Side-chain changes in a minibinder for an IPExxxVDY family protein

The target was an IPExxxVDY family protein from a Flavobacteriales bacterium.

Target sequence: MKKRFILEPVEEDFRVYAINSHAKGYSLCWKINQQFKIDLERVSEAVVQNSVFVRYNYKSNEGQEFNVITNRSKEGYFIPDHKAVNYFLVVNKKHNQKKLLEELKKNSEILFAFELELEKSKYTERFIFNDT

Starting binder sequence: SEDDYFLGPPIILNLITKKGRTVYAIARQPKEGPKFILDLYVDDEELFNKVADKTADIFQKIFNKQYRRGKIDLKEMKKEFEKKLLKLLEKVE

Folding the sequences together gives this model.
């Protein structure tokens, strides 16, 4: 059996938001669920260089996907360049980034949040989750 | 007829599965880019149907990563492609 594939590059359409919060991941995600009317649930951890990081996921019927990942594990950091960040929120597909950040900042458990600039980051691929 | 227009050496994987099936993949970069042409051969129809699209998805993700960085490292791509394709083949068989 033979097949030829013609592959062109596809730009990633997700955005990453760094979150500083002392809340437990489940508590943070519960409040995020209320704020955005989604249902983040704990899923398979993200693994990077033998380090394991807790992950929560929700995918809407329209295919918009939310992931919350812890930045710190006992072995290290998911993104070592941002050690003060406790969590990352990853949202695929087009959305209003300014409105999302404004909503996050209303959360009393979030000390601060900002959009992570990915275009020069060597860690962009770590935010691409594959549940296979 | 189109093989005269490729940049650099191809990425070639010639793999044998634990059940003895052959998986042969050639990825080539045409001069009119940015793109890759991936040719996949599998000597078993059932295995081919299980893995063909997933193999292309694996390579697509590797290509996207290299393209996002702004450079193509064929040796790095080959190593990652082989590792991930072997992992897929172990799951399927």
């Amino acid at each position: 059996m033979k097949k030829r594939f013609i592959l062109e590059p596809v730009e990633e359409d997700f955005r990453v938001y760094a979150i500083n919060s002392h809340a437990k991941g489940y508590s943070l995600c519960w409040k995020i669920n209320q704020q955005f009317k989604i249902d983040l649930e704990r899923v398979s951890e993200a693994v990077v260089q033998n380090s394991v990081f807790v992950r929560y996921n929700y995918k809407s019927n329209e295919g918009q996907e939310f992931n919350v990942i812890t930045n710190r594990s006992k072995e290290g950091y998911f993104i070592p360049d941002h050690k003060a960040v406790n969590y990352f929120l990853v949202v695929n597909k087009k959305h209003n980034q300014k409105k999302l950040l404004e909503e996050l900042k209303k959360n009393s458990e979030i000390l601060f949040a900002f959009e992570l600039e990915l275009e020069k980051s060597k860690y962009t691929e770590r935010f691409i989750f594959n549940d296979t | 007829s189109e093989d005269d227009y490729f940049l650099g050496p191809p990425i070639i994987l010639n793999l044998i599965t634990k059940k003895g099936r052959t998986v042969y993949a050639i990825a080539r970069q045409p001069k009119e880019g940015p793109k890759f042409i991936l040719d996949l051969y599998v000597d078993d129809e059932e295995l081919f149907n299980k893995v063909a699209d997933k193999t292309a998805d694996i390579f697509q993700k590797i290509f996207n990563k290299q393209y996002r960085r702004g450079k193509i490292d064929l040796k790095e791509m080959k190593k990652e492609f082989e590792k991930k394709l072997l992992k897929l083949l172990e799951k399927v068989e």

All structures and outcomes here came from computation, and none was measured in an experiment.

The first mutant combined F36Y and D39Q in the binder's third strand, and was predicted to destabilize the complex greatly. In the starting design, which served as the reference, F36 made a backbone hydrogen bond with target L7, while D39 formed a salt bridge with target R4. The mutant could not be placed reliably on the target, and neither change could be blamed alone.

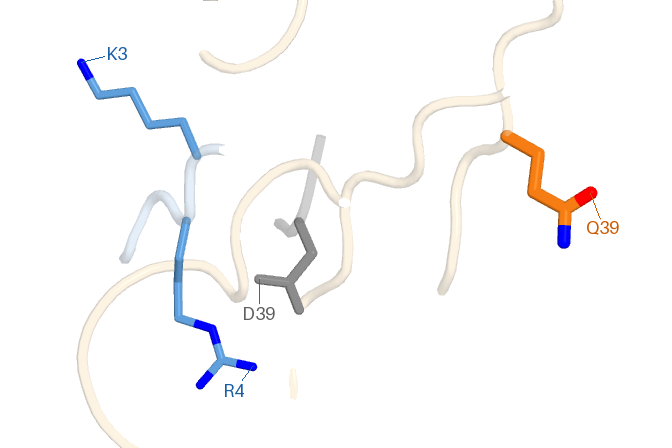
D39Q near target K3 and R4, overlaid on the reference pose, with the old side chain gray, the new one orange and target residues blue. Here and below, any dashes link polar atoms that lie close in one sampled model; the text follows the consensus of the predictions, so the two can differ.

N14T, in the binder's first strand, left predicted affinity essentially unchanged. Neither asparagine nor threonine made steady contact with the target.

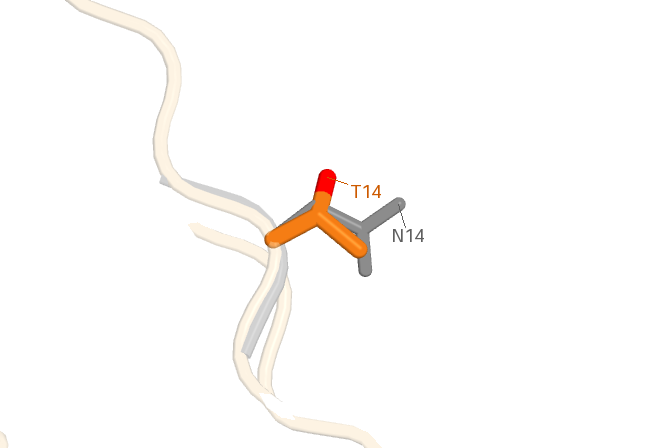
N14T, with no target residue near enough to be drawn.

With D39Y alone, computed binding went down sharply. The aspartate had lain against target R4 and paired with its charge, whereas the tyrosine mutant had no dependable bound pose. A bulky aromatic ring may have fitted poorly at this strand position.

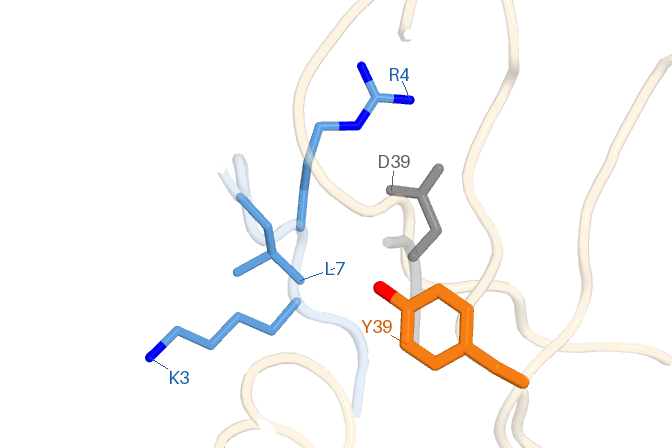
D39Y overlaid on the reference pose, near target K3, R4 and L7.

The predicted effect of A25V with A52V was neutral. Binder position 25, in the second strand, had no steady target contact before or after. In the first helix, A52 had only grazed target F5, and the larger valine packed against both K3 and F5, without evident benefit.

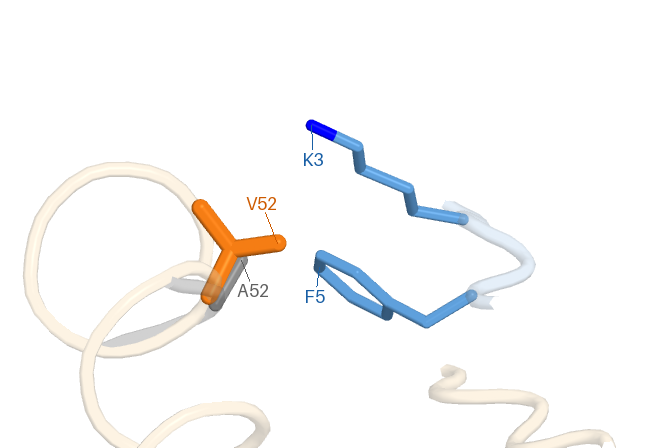
A52V beside target K3 and F5.

F63L, in the binder's first helix, made little difference to computed binding. Leucine covered the same target residues as phenylalanine, L7, E8 and P9, and binder K65 gained contact with target I128. The patch apparently accepted an aliphatic side chain as readily as a ring.

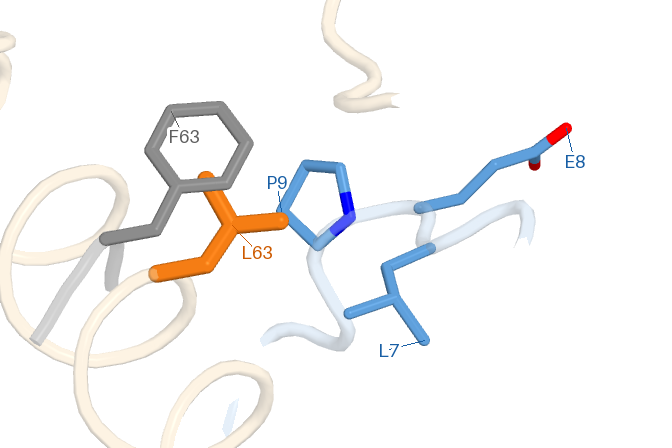
F63L beside target L7, E8 and P9.

Pairing E45L with K65N in the same helix was predicted neither to strengthen nor to weaken binding. Leucine rested on target M1 as glutamate had, while asparagine traded the lysine's packing on target E125 for a hydrogen bond and packing with T124. Binder I58, Q60 and K61 gained contacts and R68 lost some, possibly offsetting one another.

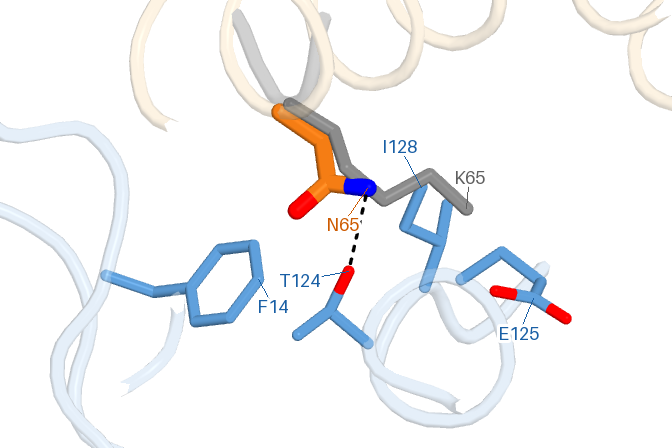
K65N with target F14, T124, E125 and I128.

Predicted affinity stayed level with E93D. This change shortened the binder's C-terminal side chain but kept its charge, and neither form engaged the target steadily.

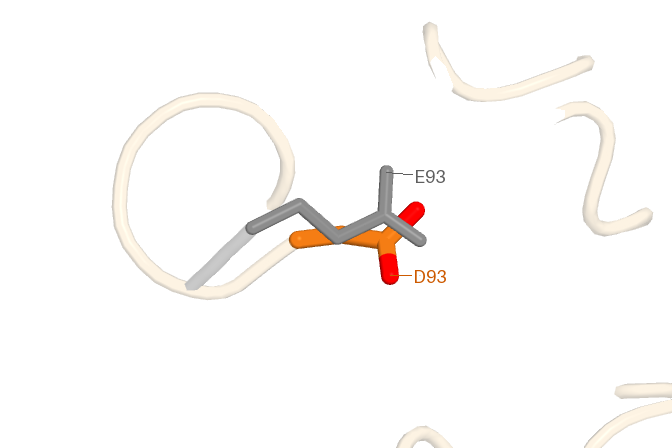
E93D, with no target residue within drawing range.

L40A, in the third strand, had no appreciable predicted effect. Its backbone hydrogen bond with target K3 survived, as suited an interaction that used no side-chain atoms. Binder Y41 gained a hydrogen bond to target K2, and binder Q60 reached target L7.

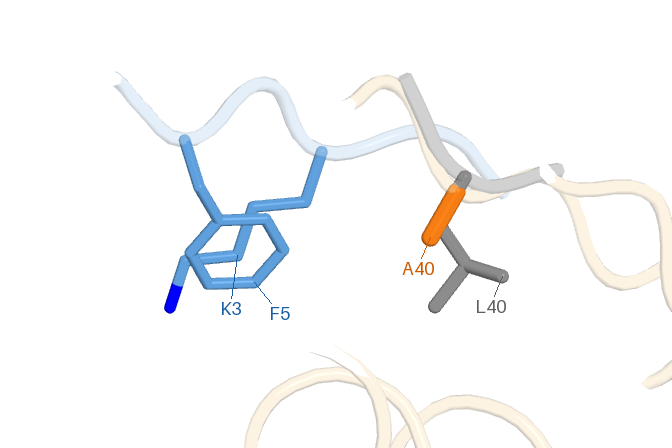
L40A near target K3 and F5.

A mutant carrying D57E and K91E left the modelled complex about as stable as before. Binder position 57, in the first helix, made no steady contact either way. In the second helix, K91 had donated a hydrogen bond to the backbone of target T132, which glutamate could not do. That bond seemed dispensable here.

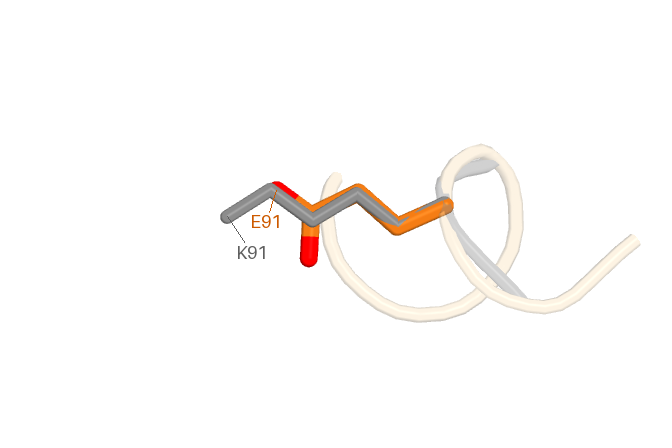
K91E, with no target residue close enough to appear.

Computed binding held steady when A52F was combined with K65S. Phenylalanine packed against target K3 and F5, as valine had, and serine kept the contact with target E125 while adding a hydrogen bond to it. Binder D53 lost its salt bridge with target K3, and binder R28 no longer lay near the like charge of target R4, so gains and losses may have balanced.

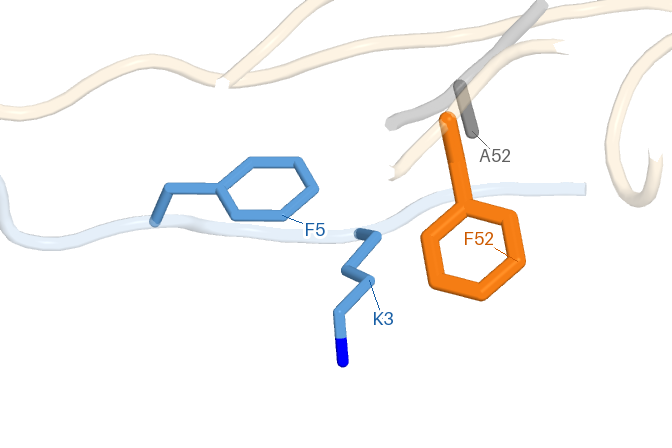
A52F beside target K3 and F5.

L38F with R68E produced no clear shift in predicted affinity. In the binder's third strand, phenylalanine preserved the leucine's backbone hydrogen bond with target F5 and its packing on F5 and L7, consistent with a site that accepted either hydrophobic group. In the first helix, glutamate gave up the arginine's salt bridge with target E12, but hydrogen-bonded to T124 and lay against E125 and I128.

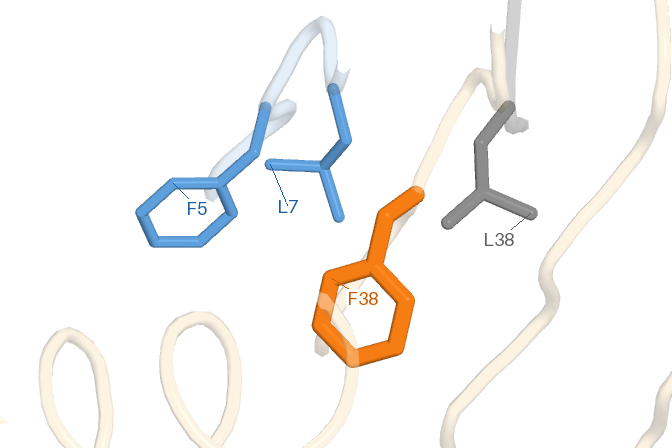
L38F beside target F5 and L7.

P34G and K84L together were predicted to strengthen binding greatly, and this mutant became the reference. In a binder loop, P34 had packed on target P9, whereas glycine only brushed E8 and P9. In the second helix, K84 had made no steady contact, but leucine settled against target N130 and T132. Binder I58 and K61 also gained hydrogen bonds to target N130 and the backbone of F129, respectively. Leucine may have helped seat the target's C-terminal tail, and glycine may have relaxed the loop, but neither change was tested alone.

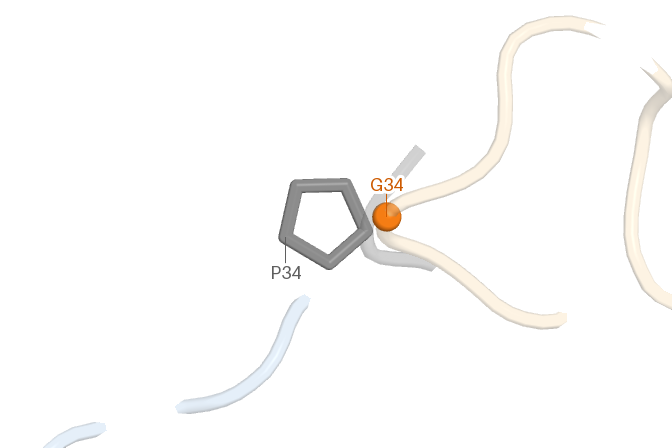
P34G, with no target residue near enough to be shown.

L38K, made on this new reference, decreased predicted affinity by a wide margin. Lysine retained the backbone hydrogen bond with target F5 and the contact with L7, but lost the packing on F5. Since phenylalanine had been tolerated here, the likely cause was a charged group placed among hydrophobic side chains.

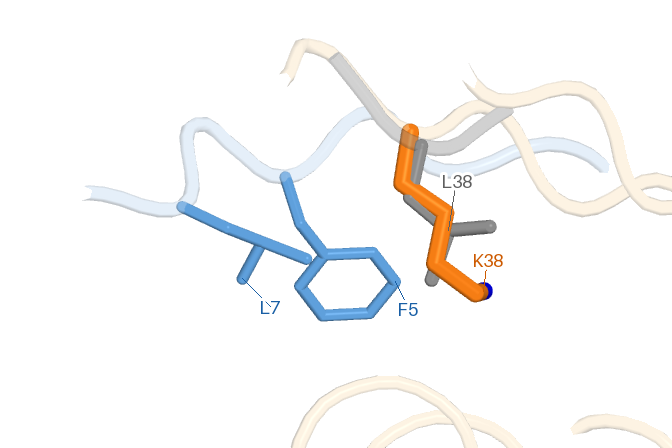
L38K beside target F5 and L7.

The predicted effect of Y41L with K65A was strongly negative. In the third strand, leucine packed on target K2, which tyrosine had only grazed. In the first helix, alanine lost the lysine's firm contact with target E125. The hydrogen bonds from binder I58 and K61 to the target's tail disappeared, and binder R68 moved near the like charge of target R15. This rearrangement may have explained the loss, though it could not be assigned to either change.

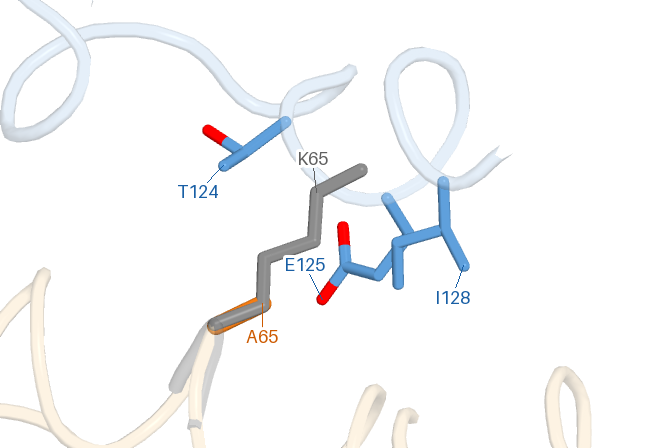
K65A with target T124, E125 and I128.

D53M, in the first helix, was predicted to weaken binding severely. Methionine replaced a salt bridge to target K3 with packing on target F5. Farther along the helix, binder N64 lost a hydrogen bond to target E12, and R68 lost contact with target F14 and E125. The salt bridge had vanished harmlessly in the A52F and K65S mutant, so these wider shifts may also have mattered.

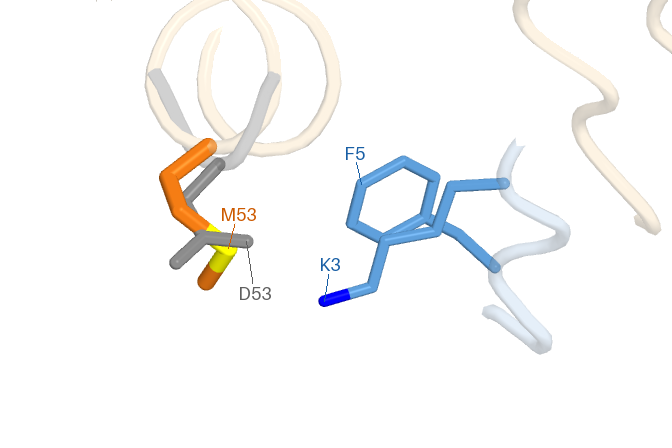
D53M near target K3 and F5.

With D39N, computed binding remained about the same. Asparagine still packed against target R4, although the salt bridge was gone. Set beside the glutamine and tyrosine mutants of the starting design, this suggested that a compact polar side chain mattered more than charge, though glutamine had been tested only alongside F36Y.

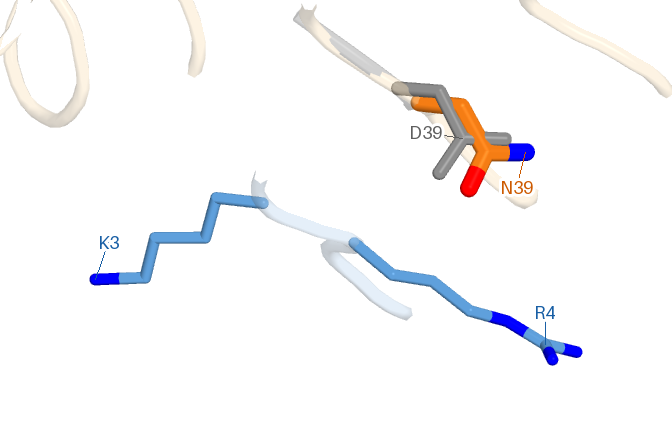
D39N near target K3 and R4.

F63L, repeated on the current reference, increased predicted affinity and was carried forward. In this background phenylalanine touched only target E8 and P9; leucine also reached L7, and binder N64 gained packing on target E12. In the starting design phenylalanine had already contacted L7, which may explain why the same change had been neutral there.

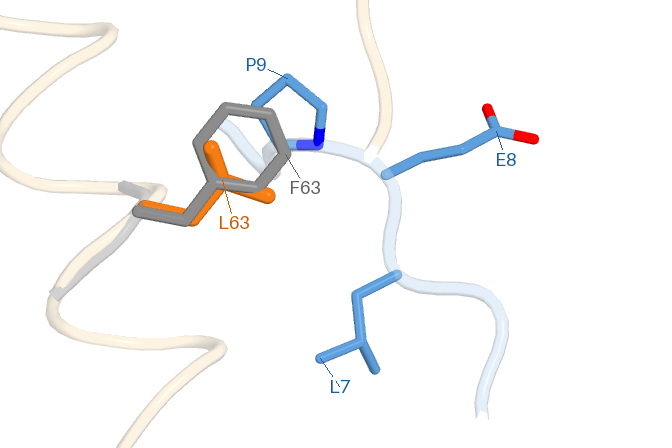
F63L in the later reference, beside target L7, E8 and P9.

R69F, in the first helix, was predicted to destabilize the complex markedly. Arginine had lain against target E125, and phenylalanine packed on both T124 and E125. The neighboring binder R68, however, lost its hydrogen bond to T124 and its packing on both residues. The ring may have displaced R68, while also removing a positive charge beside an acidic target residue.

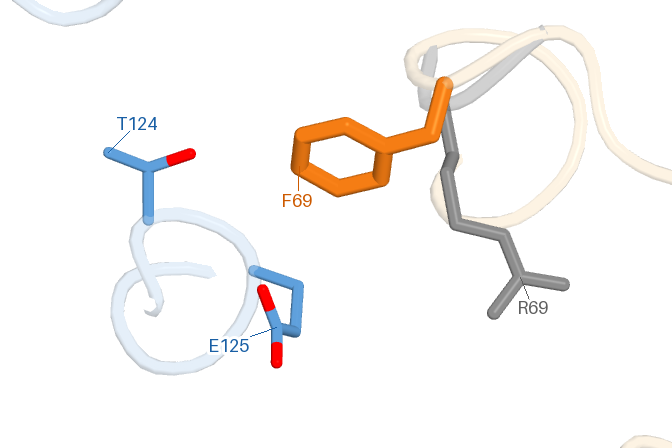
R69F beside target T124 and E125.

The best design carried P34G, F63L and K84L, and was predicted to bind far more strongly than the starting binder.

Final binder sequence: SEDDYFLGPPIILNLITKKGRTVYAIARQPKEGGKFILDLYVDDEELFNKVADKTADIFQKILNKQYRRGKIDLKEMKKEFEKLLLKLLEKVE

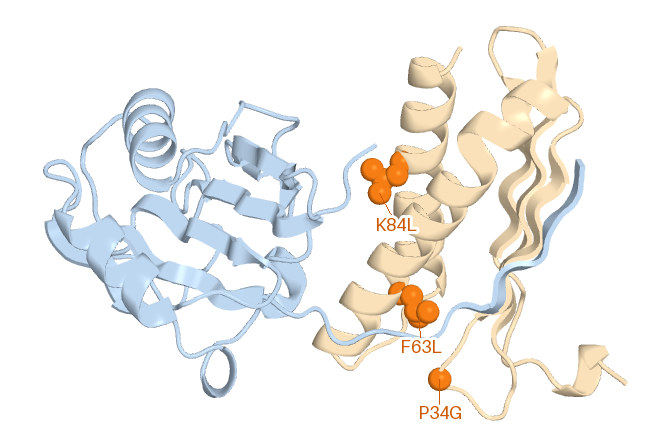
The final complex, with the target pale blue, the binder pale orange and the side chains that differ from the start as orange spheres.

The predictions favored a binder whose third strand paired with the target's N-terminal strand, through backbone hydrogen bonds from positions 36, 38, 40 and 42. Position 38 called for a hydrophobic side chain against target F5 and L7, and position 39 for a compact polar one, aspartate or asparagine, beside target R4. Along the first helix, the preferred arrangement kept aspartate at 53 near target K3, leucine at 63 over target L7 to P9, and arginine at 69 beside target E125. Leucine at 84, against the target's tail, was favored together with glycine at 34.

The predictions disfavored lysine at 38, tyrosine at 39, methionine at 53 and phenylalanine at 69, as well as the pairs F36Y with D39Q and Y41L with K65A. Extra bulk at 52 brought no computed gain, and a new local contact was a poor guide when the rest of the interface shifted around it.